Antibody Fv design against a DUF3764 family protein

The target is a DUF3764 family protein from an Ignavibacteriota bacterium.

Target sequence: MITIVFSHGVKDFTEWKKVYDANAEHRAKAGVNVTGLYQSVDDPNMVTIIGNVPSVEDFNNFNSDPELISEMQKAGVTGIPEVKILNKVE

Starting Fv, numbered sequentially along each chain: VH: EVQLQQSGPELVKPGASVKISCKTSGYTFTSYIIYWVKQSLGKSLEWIGGNNTRNGKTTYKQFFKGKATLTVDKSSSTAYMELRSLTSEDSAVYYCAREEIYLPILFDFWGQGTSVTVSS VL: DIVMTQSQKFMSTSVGDRVSVTCKSSQNIGFALAWYQQKPGQSPKALIYSAALRASGVPDHFTGSGSGTDFTLTISNVQSADLAEYFCQQTKSDPRTFGGGTKLEIK

Predicted starting complex, target first:
């Protein structure tokens, strides 16, 4: 089990959130368990997602899924994402 | 701000070696692969190889094995490429560029380039 | 190695026009395609990743499309600042490979 911290911009958080919510089952089938969804204090259109996945391989498969990429474009994702992949220590 | 600052132009003779530096700043060095790219005058971009700054692993395009050596110095956040046994075919502009280790989607920042001219 | 082909070496257009730069891969790469812009005398600059997503700070008049083996960079309402060479790159596997480039000239 590894922790993912994934950040990116969006055009409009409200519209992005609708797409995010609609994909909850897709995330669950991929083994992605979101533990927190955040907006930057300085910019509500900068989103950070914290969650758990079984492995780096599972993250790579989810993140390269053609359906996910299509949904990111539809949702108005902007800019280059940043990711941290972490082992839990405690 | 993210910067990849490369060493200056090199004018060298055939048979010599050069070592190009790529000093990075403004980001976490060990979160990115440093790639090297060759661009001969009027030609396309040619991938040379990369150095994973976290684990030290290097990859090379087959043609550049034995020509190029990629190293990093984590303490100075600097990547290096050494080119050996230079010929006129090695004359080009050489770029360093970065890509997130876990997001292999794009070389998002590039150095300004280092011109290498090999002349007799 | 995956071969990337940009069949148009040169394209000429006028300010305000719409132009499309094409790129083909020798095998299916899904959405693993990036586009770069290189202005005269400059290093490449990231434009598009994952075939269709804009990099940070890239204007809306740059759009990417396609998947599999056929990809297009569309520049709408071309501006004089868009004078550059455009390269595609597959990001599916090492060695990373680039298209031959398309030089866009503005009349």

All structures and outcomes here are computed predictions, plausible but untested by experiment.

Step 1. Heavy-chain I105→P + light-chain A32→N ranks far lower than the starting design, which is the first reference. Heavy-chain I105 in CDR-H3 rests against target P81, while light-chain A32 in CDR-L1 has no consistent contact. The variant cannot be placed reliably on the target. Proline may distort the loop, but either swap could be responsible.

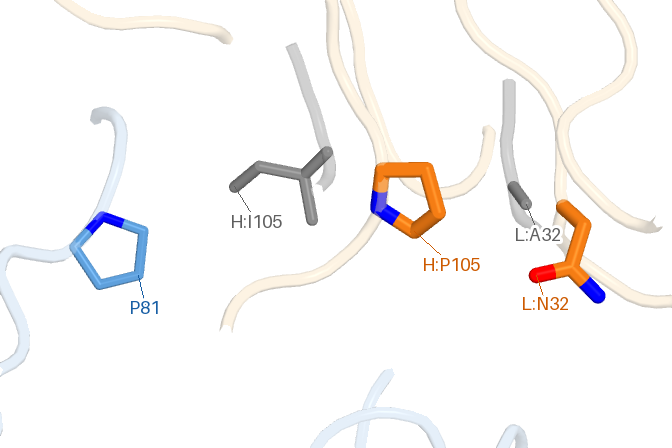
Heavy-chain I105→P + light-chain A32→N with target P81, showing old side chains in gray, new ones in orange and target residues in blue. In every panel, a dashed line is a polar contact in that particular model; a bond that most other predictions lack is treated as absent in the text.

Step 2. Light-chain S50→T + L53→I is predicted to impair binding severely. In the reference's CDR-L2, S50 grazes target I69 and L53 lies against target M72 and Q73. With the swaps, no dependable binding mode emerges. Both new side chains branch at the β-carbon, so they may crowd the loop near its backbone despite looking conservative.

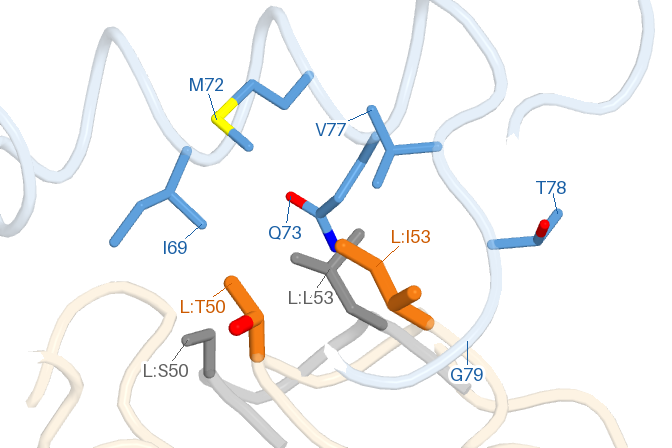
Light-chain S50→T + L53→I with target I69, M72, Q73 and V77.

Step 3. With heavy-chain D108→L, the modelled interaction gets much weaker. This CDR-H3 aspartate contacts target I80. Leucine would seem a natural partner for isoleucine, yet the variant's position on the target is uncertain. The contact does not explain the loss; perhaps the aspartate helps shape the base of the loop.

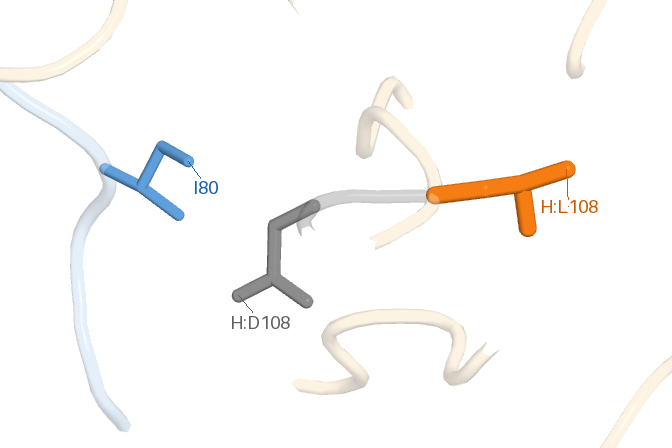
Heavy-chain D108→L beside target I80, with the variant laid onto the earlier design's pose.

Step 4. Heavy-chain E100→W gives a far poorer predicted binder. The glutamate, in CDR-H3, only skims target P81, E82 and V83, and the tryptophan variant forms no convincing complex. A large, rigid indole probably needs more room than this spot offers.

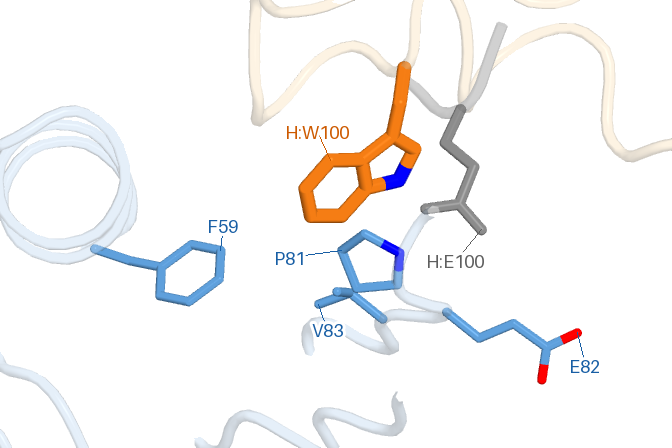
Heavy-chain E100→W near target F59, P81, E82 and V83.

Step 5. Light-chain Y49→D + S56→R is predicted to be strongly deleterious. Framework Y49 hydrogen-bonds to the backbone of target G79 and covers target G79, I80 and P81, whereas S56 in CDR-L2 just brushes target G79 and I80. The variant has no settled placement. Losing the tyrosine is the likelier cause, since aspartate lacks its reach and aromatic surface, but neither swap is tested alone.

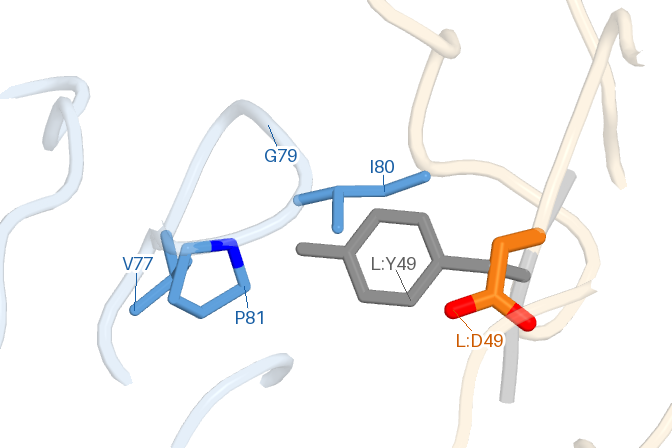
Light-chain Y49→D with target V77, G79, I80 and P81.

Step 6. Light-chain S50→Y is predicted to be neutral, and the reference stays. Where serine hardly reaches target I69, tyrosine leans on it and hydrogen-bonds to the backbone of target N63. Meanwhile heavy-chain I105 loses contact with target P81, so gain and loss may cancel.

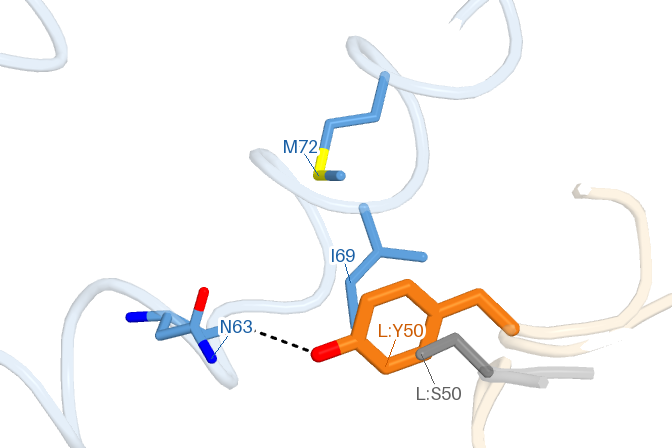
Light-chain S50→Y among target N63, I69 and M72.

Step 7. Light-chain A55→I ranks lower than the reference. Both side chains at this CDR-L2 position sit against target I80, and the larger one finds no new partner. Alanine may already fill the available space.

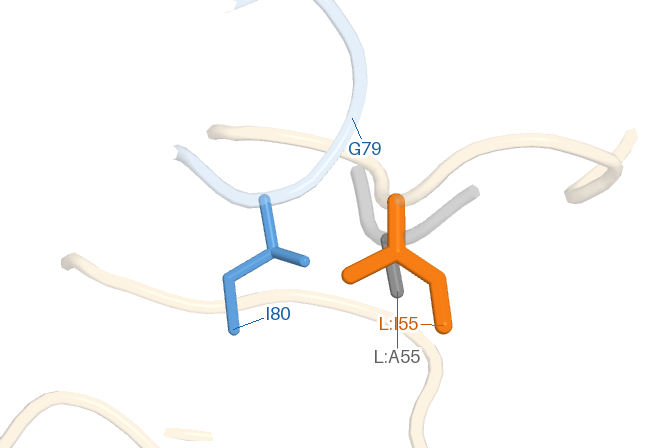
Light-chain A55→I next to target G79 and I80.

Step 8. Light-chain L53→W + A55→P makes the modelled interaction far weaker. The original leucine meets target M72 and Q73, and the alanine meets target I80; the variant's contacts cannot be assigned with confidence. Tryptophan may be too bulky, or proline may disturb the backbone hydrogen bond between neighbouring light-chain R54 and target G79.

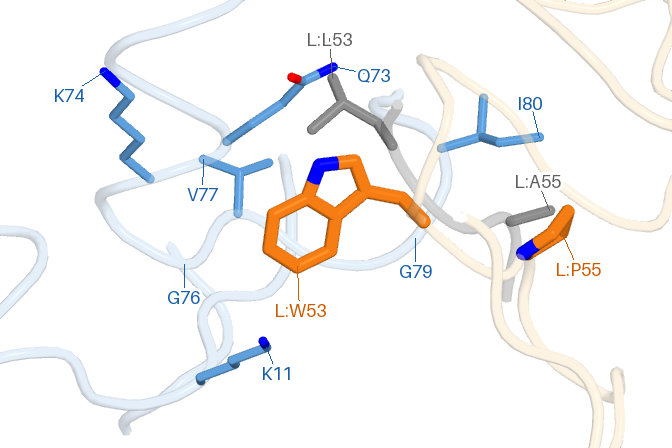
Light-chain L53→W + A55→P with target K11, Q73, V77, G79 and I80.

Step 9. Heavy-chain L103→F is predicted to impair binding. The CDR-H3 leucine contacts target P81, E82 and V83. Phenylalanine keeps target P81 and V83, leaves E82 and extends to F6, F59 and N63, while heavy-chain I105 comes away from target P81. The ring may shift the loop at a cost that its wider reach does not repay.

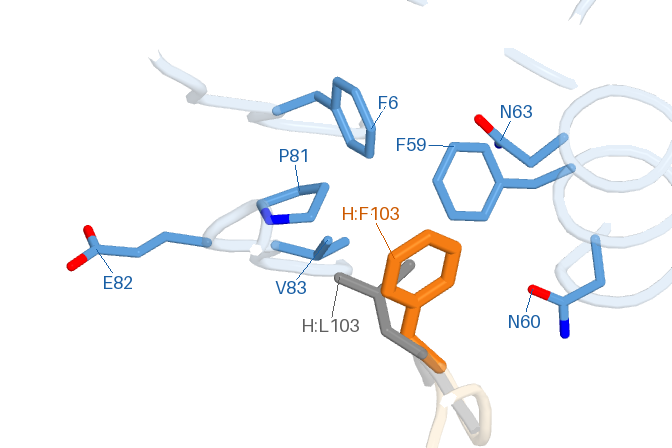
Heavy-chain L103→F with target F6, F59, N63, P81, E82 and V83.

Step 10. Heavy-chain L103→K ranks far lower. The leucine's contacts with target P81, E82 and V83 give way to a poorly defined complex. Lysine would bring a charge into largely nonpolar surroundings, a penalty that nearby target E82 apparently cannot offset.

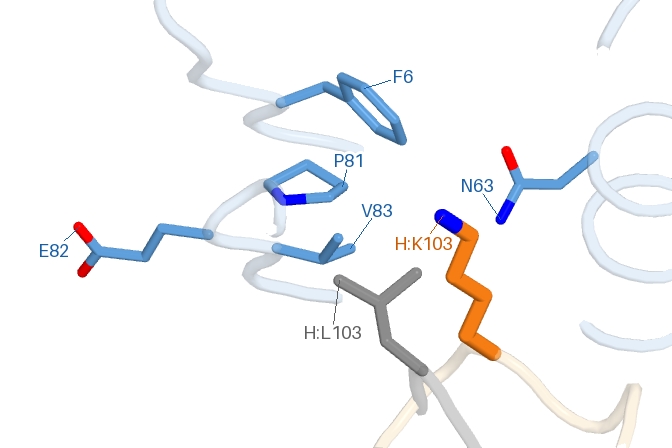
Heavy-chain L103→K near target F6, N63, P81, E82 and V83.

Step 11. Heavy-chain I105→F leaves the ranking about level and is not kept. Phenylalanine rests on target P81 just as isoleucine does. The position seems to tolerate a larger hydrophobic group without offering it anything more to touch.

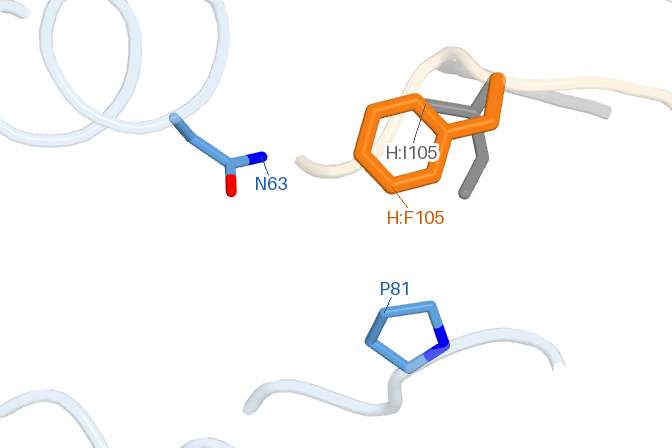
Heavy-chain I105→F beside target N63 and P81.

Step 12. Light-chain F31→I + L53→H yields a much poorer predicted binder. In the reference, F31 of CDR-L1 lies on target P66 and I69, and light-chain L53 meets target M72 and Q73 further along the same helical stretch. No trustworthy arrangement appears for the variant. The more polar histidine may suit target M72 badly, though this step cannot separate the swaps.

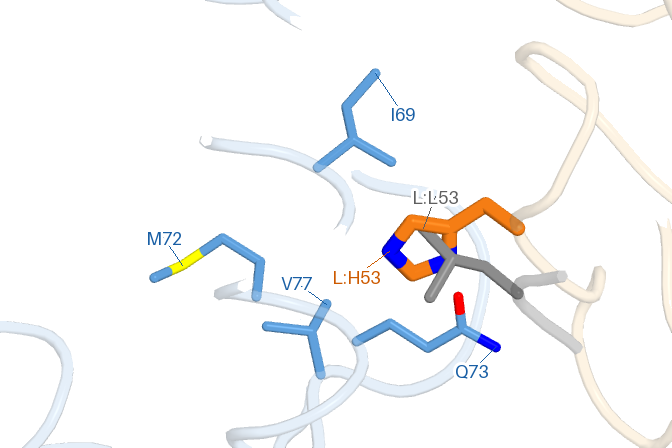
Light-chain L53→H with target I69, M72, Q73 and V77.

Step 13. Light-chain S56→N is predicted to improve binding, and the variant becomes the reference. Serine makes only glancing contact with target G79 and I80, whereas the longer asparagine hydrogen-bonds to the I80 backbone. Elsewhere, heavy-chain E100 gains a hydrogen bond to the backbone of target V83, and light-chain R54 no longer sits close to the like-charged target K11. The amide plausibly anchors this target loop and lets the interface settle.

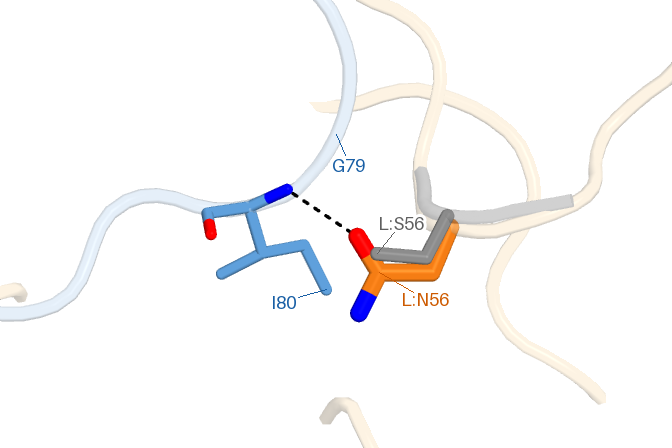
Light-chain S56→N next to target G79 and I80.

Step 14. Light-chain L53→N weakens the modelled interaction relative to the new reference. Leucine's packing against target M72 and Q73 dwindles to faint contact with target Q73 and V77. A short polar amide seems a poor substitute for nonpolar surface here. Isoleucine, tryptophan and histidine also appear only in lower-ranked pairs, so leucine's shape may matter too.

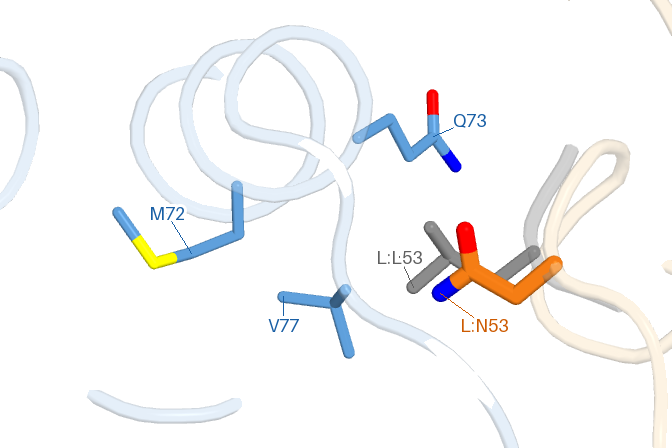
Light-chain L53→N near target M72, Q73 and V77.

Step 15. Light-chain F31→I + R54→S ranks higher, and both swaps are carried forward. Isoleucine keeps the contacts with target P66 and I69 and adds target S64. Serine preserves the main-chain hydrogen bond with target G79. Light-chain S50 and L53 now press on target I69, and light-chain D60 forms a salt bridge with target K11, although heavy-chain Y102 leaves target V56 and light-chain A52 stops packing against target Q73. Removing the arginine's positive charge may favor the salt bridge, but neither swap can take the credit alone. The presence of F31→I here suggests that L53→H is the main liability in step 12.

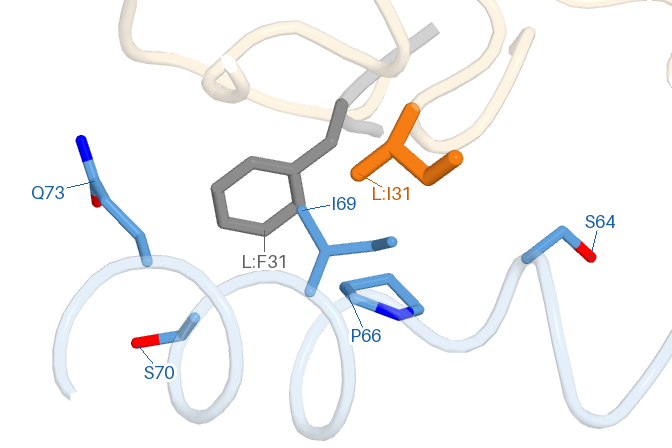
Light-chain F31→I with target S64, P66, I69, S70 and Q73.

Step 16. Heavy-chain L103→Y + L106→V is predicted to be beneficial and gives the next reference. Leucine 103 by now touches target F59, P81, E82 and V83; tyrosine trades target E82 for F6 and N63. The smaller valine, also in CDR-H3, stays on target I80. Heavy-chain Y102 regains target V56 and makes a backbone hydrogen bond to target N60, and light-chain G64 makes one to target Q73. Tyrosine has the same partners as phenylalanine in step 9, and heavy-chain I105 again loses target P81, so ring contacts alone do not explain the opposite outcome. The hydroxyl, room freed by valine or the intervening light-chain swaps could each contribute.

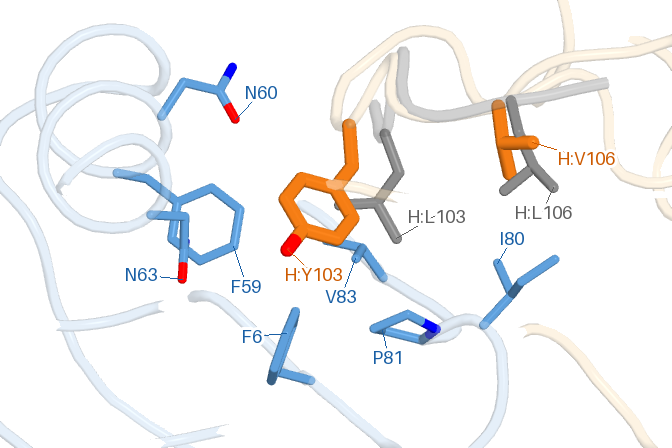
Heavy-chain L103→Y + L106→V with target F6, F59, N60, N63, I80, P81 and V83.

Step 17. With heavy-chain E100→M, the modelled interaction gets stronger, and the swap is kept. In the current reference, glutamate is only loosely in touch with target P81, E82 and V83. Methionine settles against target V83, and heavy-chain I105 returns to target P81. A flexible, uncharged side chain probably fits this nonpolar spot in a way that the rigid tryptophan of step 4 cannot.

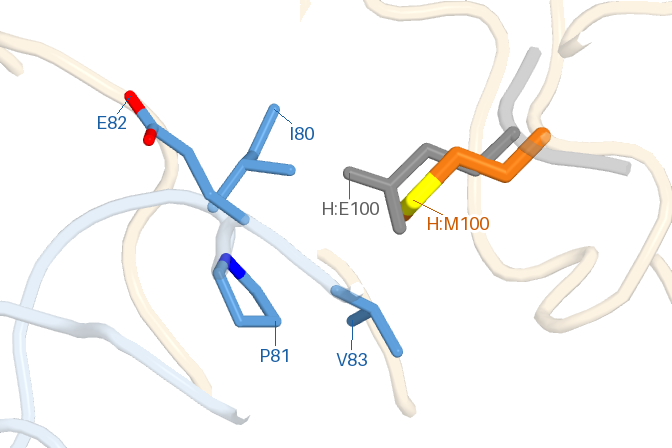
Heavy-chain E100→M beside target I80, P81, E82 and V83.

The step 17 design is the best overall. It ranks far higher than the start, and its interface is predicted with confidence. It carries heavy-chain E100→M + L103→Y + L106→V and light-chain F31→I + R54→S + S56→N.

Final Fv: VH: EVQLQQSGPELVKPGASVKISCKTSGYTFTSYIIYWVKQSLGKSLEWIGGNNTRNGKTTYKQFFKGKATLTVDKSSSTAYMELRSLTSEDSAVYYCAREMIYYPIVFDFWGQGTSVTVSS VL: DIVMTQSQKFMSTSVGDRVSVTCKSSQNIGIALAWYQQKPGQSPKALIYSAALSANGVPDHFTGSGSGTDFTLTISNVQSADLAEYFCQQTKSDPRTFGGGTKLEIK

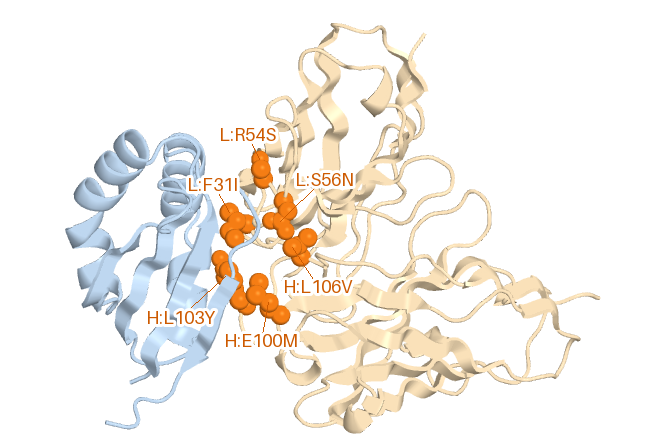
The whole final complex, with the target in pale blue, the binder in pale orange and side chains that differ from the start as orange spheres.

The predictions favor a binder that holds the target's G79–V83 stretch with nonpolar packing and hydrogen bonds to its backbone. On the light chain, this means tyrosine at 49, a small alanine at 55 and an amide at 56. Light-chain position 54 bonds through its main chain, so serine suffices and leaves target K11 to light-chain D60. Along the target's helical S64–Q73 face, the favored design places light-chain I31 and L53.

In heavy-chain CDR-H3, the predictions favor a flexible hydrophobic residue at 100 against target V83, and Y103 together with V106, the ring reaching target F6 and F59. Heavy-chain Y102 covers target V56 and I85, while position 105 accepts isoleucine or phenylalanine over target P81.

Single swaps argue against lysine or an unaccompanied phenylalanine at heavy-chain 103, tryptophan at heavy-chain 100, leucine at heavy-chain 108, asparagine at light-chain 53 and isoleucine at light-chain 55. Paired swaps caution, less directly, against adding proline to the contact loops or giving up light-chain Y49.